Side-chain preferences of a minibinder against a Roseivivax marinus LuxR family regulator

The surface covered by the binder consisted of a largely hydrophobic helix, the strands beside it and a few charged residues at the rim. It belonged to the target, a LuxR family transcriptional regulator from Roseivivax marinus. All structures were computed, and every statement about binding rested on a prediction of interface quality rather than a measurement.

Target sequence: MARKIGANAVNAGAFQCDTKEIAWVRSSMDPRWLEEYEADAFDAADPLLDGVLSCVPEQRFDFRQLGRTLGKSSKAGHMSNAVLAYEYNYMISNTWADGGSGKCVAVAFEHDPDCLFGPGSARAFGTISAMMAVALLPPGDDLHEGWAWGTGWQSLVARERDVLSFVYQGLPEYMIAETMRITEFEVWSLIHSASRKMRARTRSQAVALAISRGQVEP

Starting binder sequence: MTASEKLKKLVKKTKKYIKDNPKKEKLRKAAEKGDELIKEMDEEPLAKIMDVFTDEFEKVMGIKFYN

Here is the predicted structure of the unmutated complex.
């Protein structure tokens, strides 16, 4: 499209706040940039990613200015200069932490977003990004759809947490079903869904991973 | 659909999610602010912002968010 709408890439992802484990990332960035980013290990030096994993709620970067300031001698300066070849010159990120997990939406722009949207736009971006994070789903078990990285786990819903808590306590499925006032098939479905979200191969592993990720309290 | 209508649908979807996940305090605050944005923002500035999400997220991430 010849007319710019103000953004040229979007990144979205989820992570565990305490360990900084990245659960998943989806990105519309150029695959060549994503390959370069990985090959040069820019994740260790990317100041935007560092702020996201530290739960900084809102960040804005001008990578032309940062690249000039840092120069090419540091990895952060190298990354800031390299990203300009893809016209990801400015980025805005918004991060929300809730319980033990966090979500982020980061938008890349060729041109200064303050020029595109006006000085009051940060509130609207933050509000809309937070609500969009609700609708984001991780990549499926196959990570090839768009650029994706991380361990691939997803936060549990309340009923999934409840079922795994009962499994941890050792209740048989019929007692879980009776306690929750649902069918045994529904108990099985919740255990299965929770296990898939935790990327677990067994029920026991699903419980262990859910506890370590702050989704279930022992 | 207008930008206000898209934002209203987004707020409605978020409120539904909150009913199923009541411990999501920050999402509740975001949905409340979304209602305020619908009332306070002129359509043209809001449309520019919503186009960022429509043009990049729906096309590239494979989601239909506003239907």
């Amino acid at each position: 499209m010849a007319r710019k709408i103000g953004a040229n890439a979007v990144n979205a992802g989820a992570f565990q706040c305490d360990t900084k484990e990245i659960a998943w990332v989806r990105s519309s960035m150029d695959p060549r940039w994503l390959e370069e980013y990985e090959a040069d290990a820019f994740d260790a030096a990317d100041p935007l990613l560092d702020g996201v994993l530290s739960c900084v709620p809102e960040q804005r970067f001008d990578f032309r200015q940062l690249g000039r300031t840092l120069g090419k001698s540091s990895k952060a300066g190298h990354m800031s200069n390299a990203v300009l070849a893809y016209e990801y010159n400015y980025m805005i990120s918004n991060t929300w932490a809730d319980g033990g997990s966090g979500k982020c939406v980061a938008v890349a722009f060729e041109h200064d977003p303050d020029c595109l949207f006006g000085p009051g736009s940060a509130r609207a971006f933050g509000t809309i990004s937070a609500m969009m994070a609700v609708a984001l789903l991780p990549p499926g078990d196959d990570l090839h759809e768009g650029w994706a990285w991380g361990t691939g786990w997803q936060s549990l819903v309340a009923r999934e947490r409840d079922v795994l808590s009962f499994v941890y306590q050792g209740l048989p499925e019929y007692m879980i079903a009776e306690t929750m006032r649902i069918t045994e098939f529904e108990v099985w479905s919740l255990i299965h869904s929770a296990s898939r979200k935790m990327r677990a191969r067994t029920r026991s592993q699903a419980v262990a991973l859910a506890i370590s990720r702050g989704q279930v309290e022992p | 659909m207008t930008a206000s209508e898209k934002l209203k649908k987004l707020v409605k979807k978020t409120k539904k999610y909150i009913k199923d996940n009541p411990k999501k305090e920050k999402l509740r605050k975001a949905a409340e602010k979304g209602d305020e944005l619908i009332k306070e923002m002129d359509e043209e500035p809001l449309a520019k912002i919503m186009d960022v999400f429509t043009d990049e997220f729906e096309k590239v991430m494979g989601i239909k968010f506003y239907n």

The binder had 67 residues in three helices. Its first two helices lay along the target helix from R123 to V134, while the third reached both that helix and the strands carrying target V10 and V105. Each mutant was made from, and compared with, the current lead, initially the starting design.

The first mutant modeled was L37Y, and it appeared to impair binding. In the binder's second helix, L37 had rested against target A124 and T127. The tyrosine mutant could not be placed reliably, so a lack of room for the ring was only a plausible explanation.

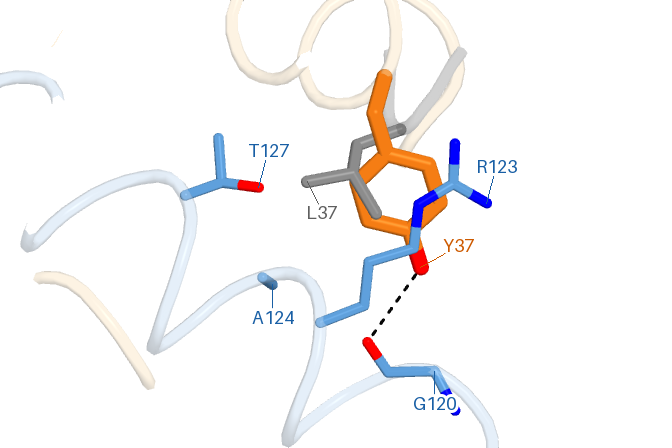
L37Y, with the old side chain in gray, the new one in orange and target G120, R123, A124 and T127 in blue. Throughout, dashed lines are the polar contacts of just the one model drawn; the text counts only contacts that most of the models share.

With I49Q+F53W+E56Q, binding was expected to be far poorer. In the binder's third helix, I49 had contacted target F117 and F125, F53 had covered target F125, I128, S129 and M132, and E56 had met target V10. No dependable pose emerged. Added polarity or bulk against this mostly nonpolar surface may have been responsible, but no substitution was isolated.

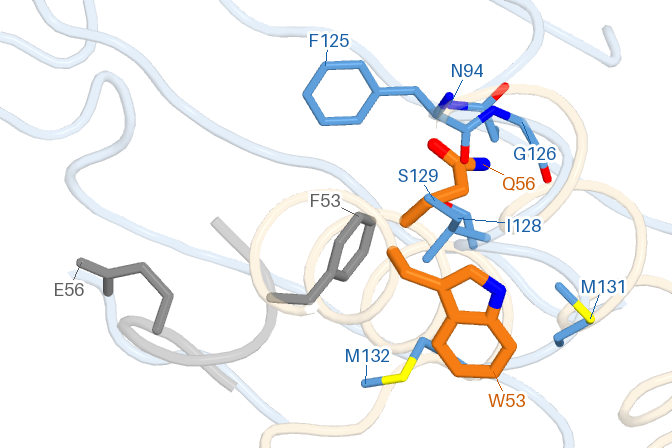
F53W and E56Q laid onto the earlier pose, near target F125, I128, S129 and M132.

Swapping in I63V gave a mutant predicted to bind much like the current lead, which was retained. Binder I63, a loop residue, had only grazed target L136, and the shorter valine made no persistent contact, so there seemed little to lose.

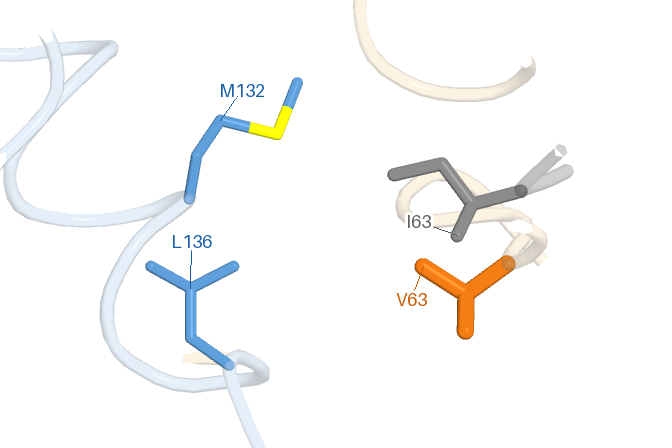
I63V beside target M132 and L136.

After G34F, the binder was predicted to bind more loosely. G34, in its second helix, had brushed target T127 and M131. The mutant's placement was uncertain, but glycine lets helices approach closely, and a phenyl ring may have wedged them apart.

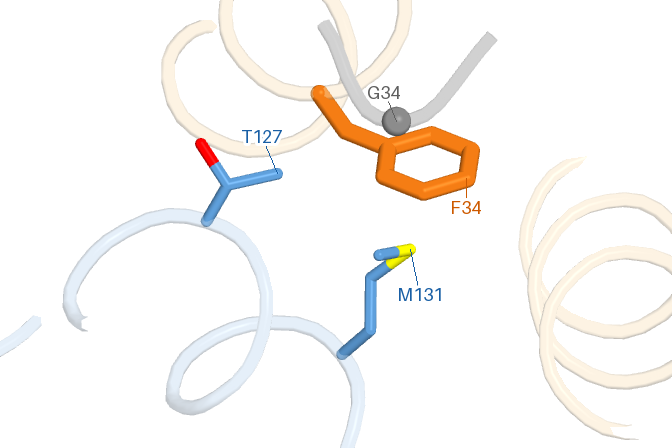
G34F laid onto the earlier pose, with target T127 and M131.

The next substitution was D20M, and the predicted outcome was essentially no change. Neither side chain at this first-helix position engaged the target steadily. Contacts appeared between binder K33 and target T127 and between binder F57 and target L136, but the mutant was not kept.

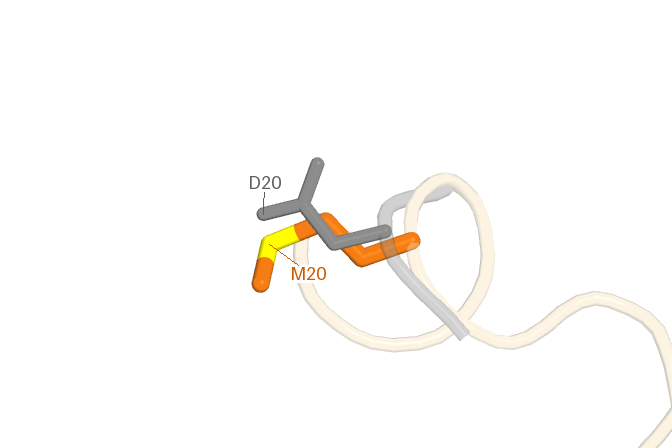
D20M, with no target residue close enough to be drawn.

When K26Y was modeled, it appeared to enhance binding greatly. In the binder's second helix, lysine had hydrogen-bonded to the backbone of target A97, whereas tyrosine lay against target W96 and D98. Binder F57 also gained target L136. A broad aromatic face probably covered this strand better than a flexible lysine could, and the mutant became the current lead.

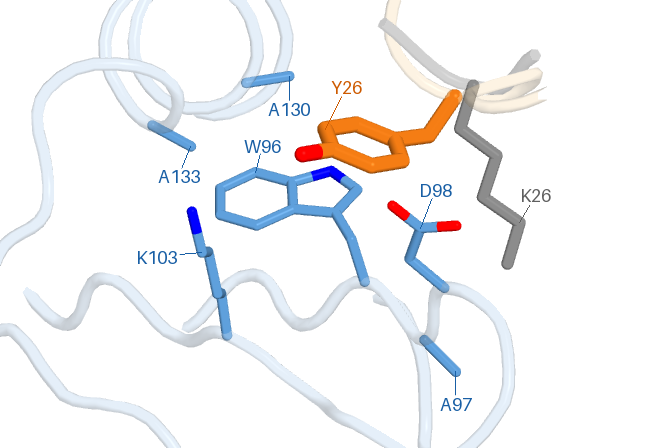
K26Y among target W96, A97, D98, K103 and A130.

With L10E, binding was expected to be poorer. In the binder's first helix, leucine had touched target M131 and M132, but glutamate kept only M132. Losing M131 and bringing a charge beside nonpolar methionines were both plausible costs.

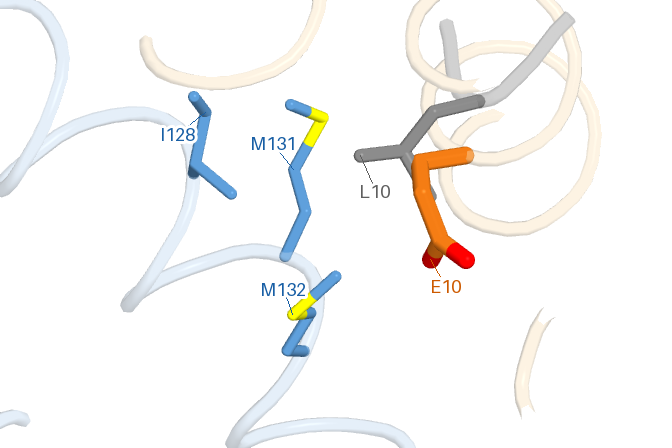
L10E facing target I128, M131 and M132.

Introducing K33E+F57L+F65M left predicted binding about level with the current lead, which stayed in place. Binder E33, in the second helix, kept target T127 and added a salt bridge to target R123. In the third helix, L57 held target M132 but exchanged V105 and L136 for V10, while the binder's loop residue M65 kept target M132 and lost A135. Either each change mattered little, or gains offset losses.

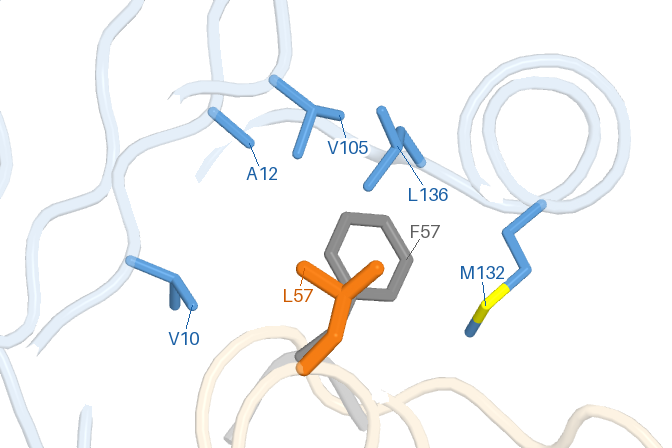
F57L with target V10, V105, M132 and L136.

After L10Y+L37F+F65A, the binder was expected to bind far more loosely, and no trustworthy pose was obtained. Binder L10 had contacted target M131 and M132, L37 target A124 and T127, and F65 target M132 and A135. The result agreed with L37Y in suggesting that rings fitted poorly at position 37, although either accompanying substitution could have contributed.

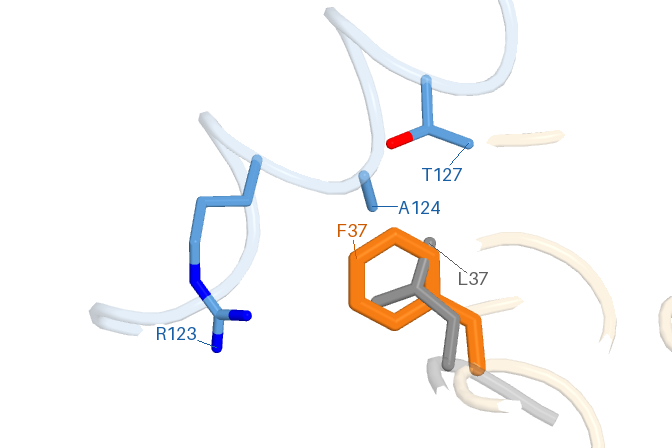
L37F beside target R123, A124 and T127.

The binder next received I49W, and the computed outcome was a large decline. Isoleucine had met target F117, A124 and F125; tryptophan kept these and added I92, F109 and S121. Binder M41 gained target A124, but binder V52 lost target F125. The wider contacts did not explain the decline, though the bulky indole may have disturbed neighboring packing.

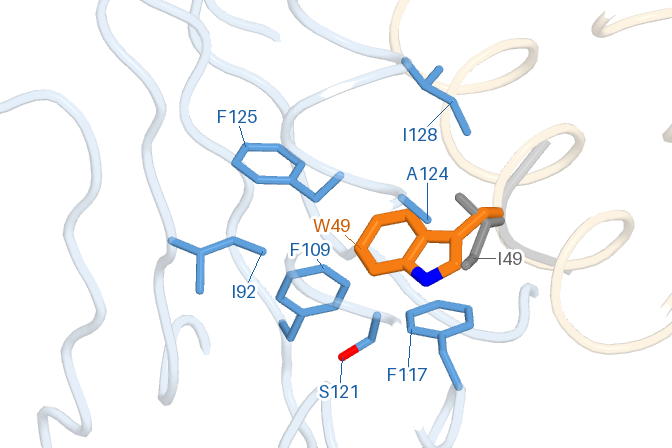
I49W among target I92, F109, F117, S121, A124 and F125.

Modeling L10V appeared to leave binding unaffected, and it was not carried forward. The binder's valine retained target M131 and released M132, the reverse of glutamate. Together, the two mutants suggested that a nonpolar contact with target M131 was sufficient here.

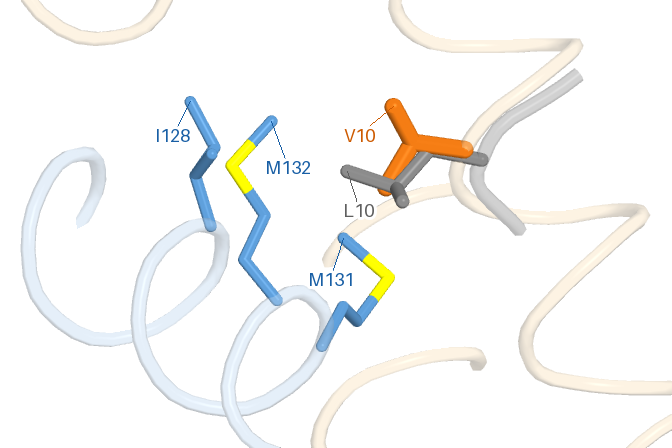
L10V facing target I128, M131 and M132.

With V52I, binding was predicted to be better. In the binder's third helix, valine had touched target A7, F117 and F125, whereas isoleucine met I5, N8 and F117. Binder F53 also gained target V107, and binder E56 target A9. The extra carbon perhaps improved the fit toward the target's N-terminal strand, and V52I joined K26Y in the current lead.

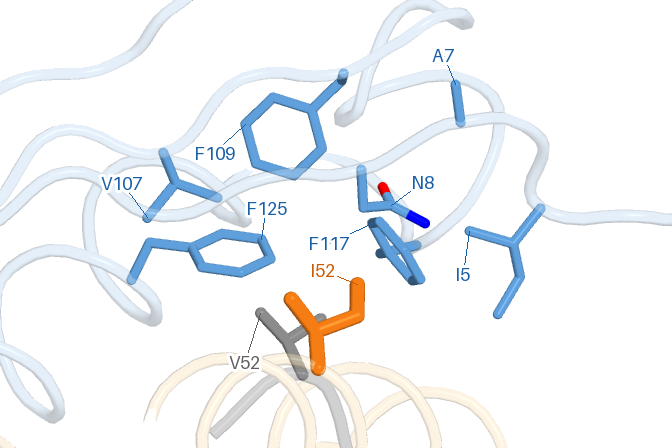
V52I with target I5, A7, N8, F117 and F125.

Swapping in E44S produced a binder predicted to be weaker. Neither residue at this third-helix position made lasting target contact, so direct interactions offered no explanation. Binder L46 gained target F117 and S121, while binder E40 lost its salt bridge to target R123, suggesting an indirect effect on how the helices sat.

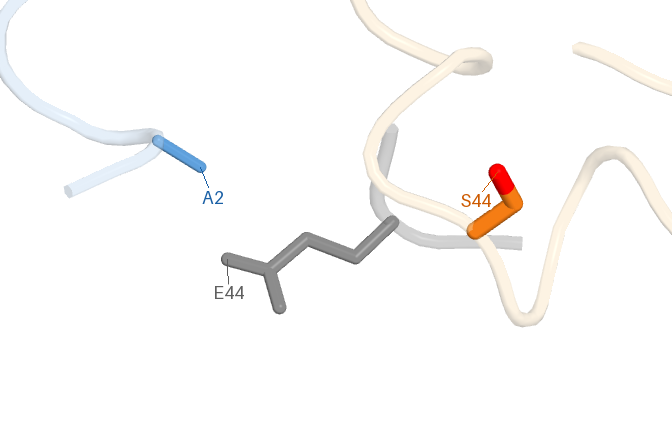
E44S with target A2.

After Y17H+E56I+F57Y, the binder was predicted to bind much more loosely. Its first-helix Y17 had leaned on target V134, E56 had met target A9 and V10 and hydrogen-bonded to S28, and F57 had contacted target V10, V105, M132 and L136. Isoleucine could not supply that side-chain hydrogen bond, and a hydroxyl at position 57 may have been costly to bury. With no reliable pose and three substitutions, the cause remained open.

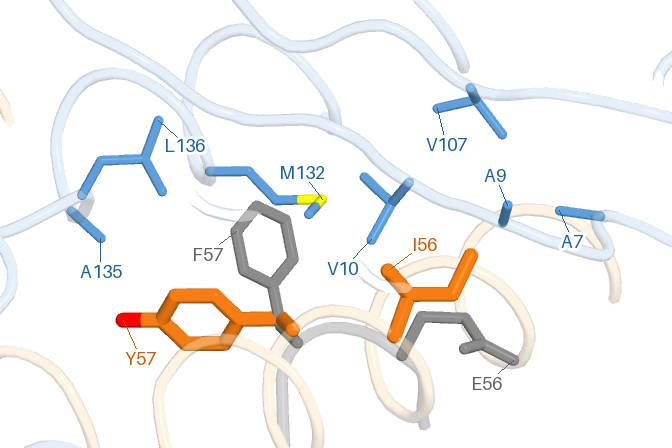
F57Y and E56I near target A9, V10, M132 and L136.

Another mutant carried G34S+P45L+M61L, and the predicted outcome was a steep decline. Binder S34 grazed target M131 but no longer T127, while third-helix positions 45 and 61 kept target F117 and L136, respectively. The pose shifted, however, separating binder K33 from target T127 and breaking the bridge from binder E40 to target R123. Replacing glycine or proline may have altered how the backbone sat.

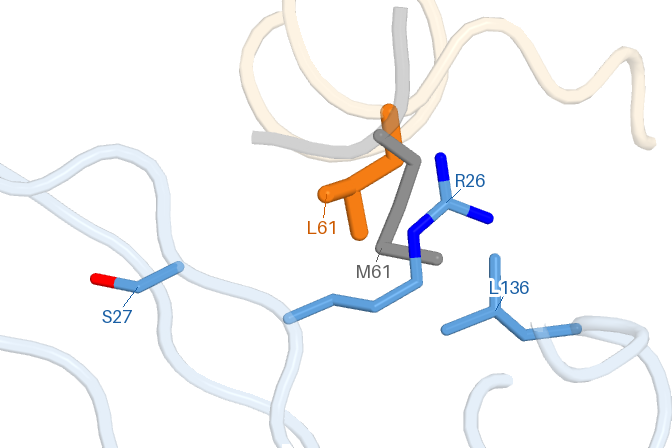
M61L near target R26, S27 and L136, with the old binder laid onto the new pose.

When Y66F was modeled, binding appeared about the same, and the current lead was kept. Without its hydroxyl, this previously unengaged binder loop residue reached target M132, and binder I63 met target A135. These gains were possibly offset as binder F53 lost target V107 and binder E56 lost target A9.

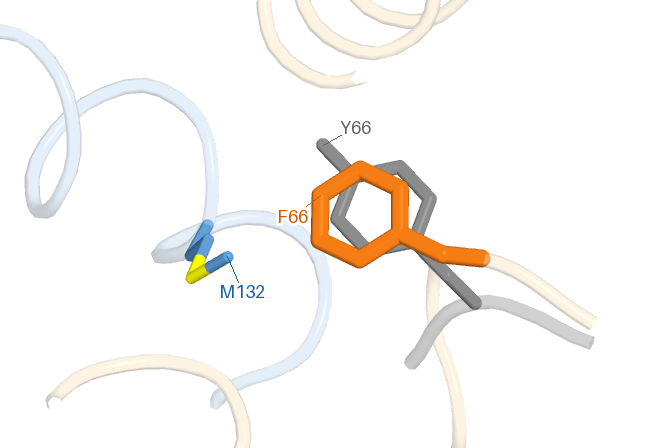
Y66F beside target M132.

With K33E+F53L+V60I, binding was expected to be better. Binder E33 added a hydrogen bond to its contact with target T127. Binder L53 kept target F125, I128 and M132 but gave up V107 and S129. In the binder's third helix, I60 preserved contacts with target R26, S27 and S28, including the backbone hydrogen bond to R26, and added V10 and L136. The new hydrogen bond and wider nonpolar reach may both have helped, but credit could not be divided. All three substitutions entered the current lead.

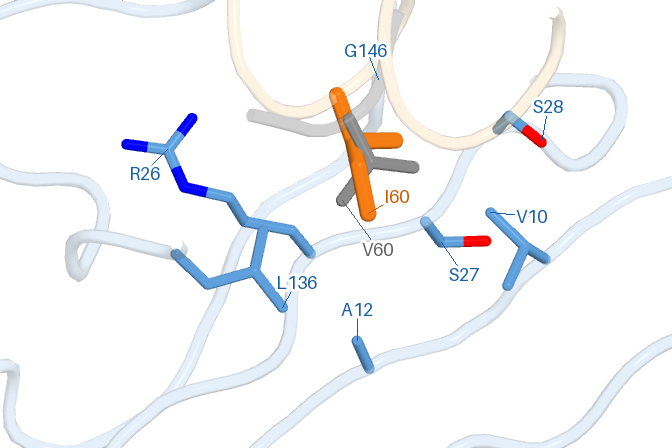
V60I among target V10, R26, S27, S28 and L136.

Introducing F57K gave a binder computed to be weaker. Phenylalanine had contacted target V10, V105, S129, M132 and A133, of which lysine kept only M132. Binder F65 gained target A135, but binder L37, K59 and I60 lost target R123, S28 and L136, respectively. A charged chain presumably suited this hydrophobic pocket poorly.

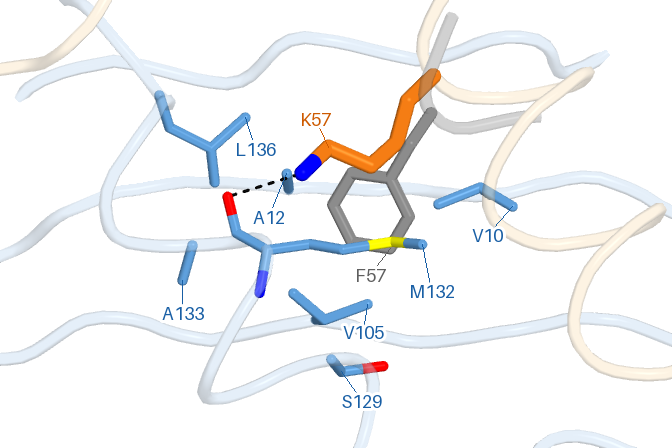
F57K with target V10, V105, S129, M132 and A133.

The best design overall carried K26Y+K33E+V52I+F53L+V60I. It was predicted to bind far better than the start, and its interface was modeled with confidence.

Final binder sequence: MTASEKLKKLVKKTKKYIKDNPKKEYLRKAAEEGDELIKEMDEEPLAKIMDILTDEFEKIMGIKFYN

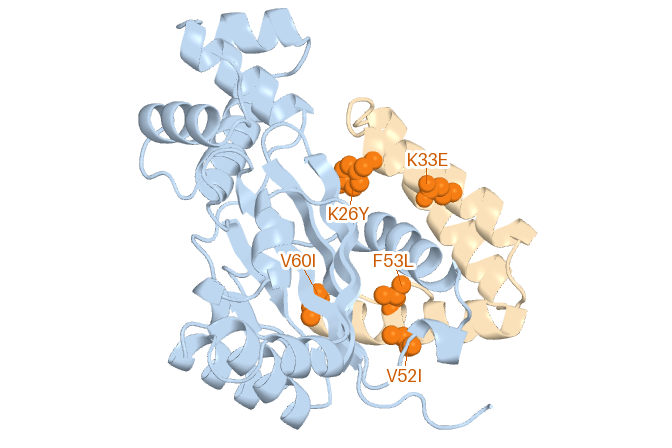
The final complex, with the target pale blue, the binder pale orange and side chains differing from the start as orange spheres.

Taken together, the predictions favored a nonpolar face on the binder's third helix. Isoleucines at 49 and 52 covered target F117 and F125, leucine at 53 met target I128 and M132, and isoleucine at 60 reached target V10 and L136. Binder position 57 suited phenylalanine, with leucine tolerated in one combination, and position 10 accepted leucine or valine against target M131. At the rim, tyrosine at binder position 26, against target W96 and D98, gave the largest predicted gain, while binder E33, E40 and E56 made polar contacts with target T127, R123 and S28, respectively.

The predictions disfavored large rings at binder positions 34, 37 and 49, glutamate at 10, lysine at 57 and serine in place of E44, and were indifferent to the substitutions tried at 20, 63 and 66. They favored aromatic coverage at the rim and modest changes in side-chain size within the hydrophobic center, without added charge there.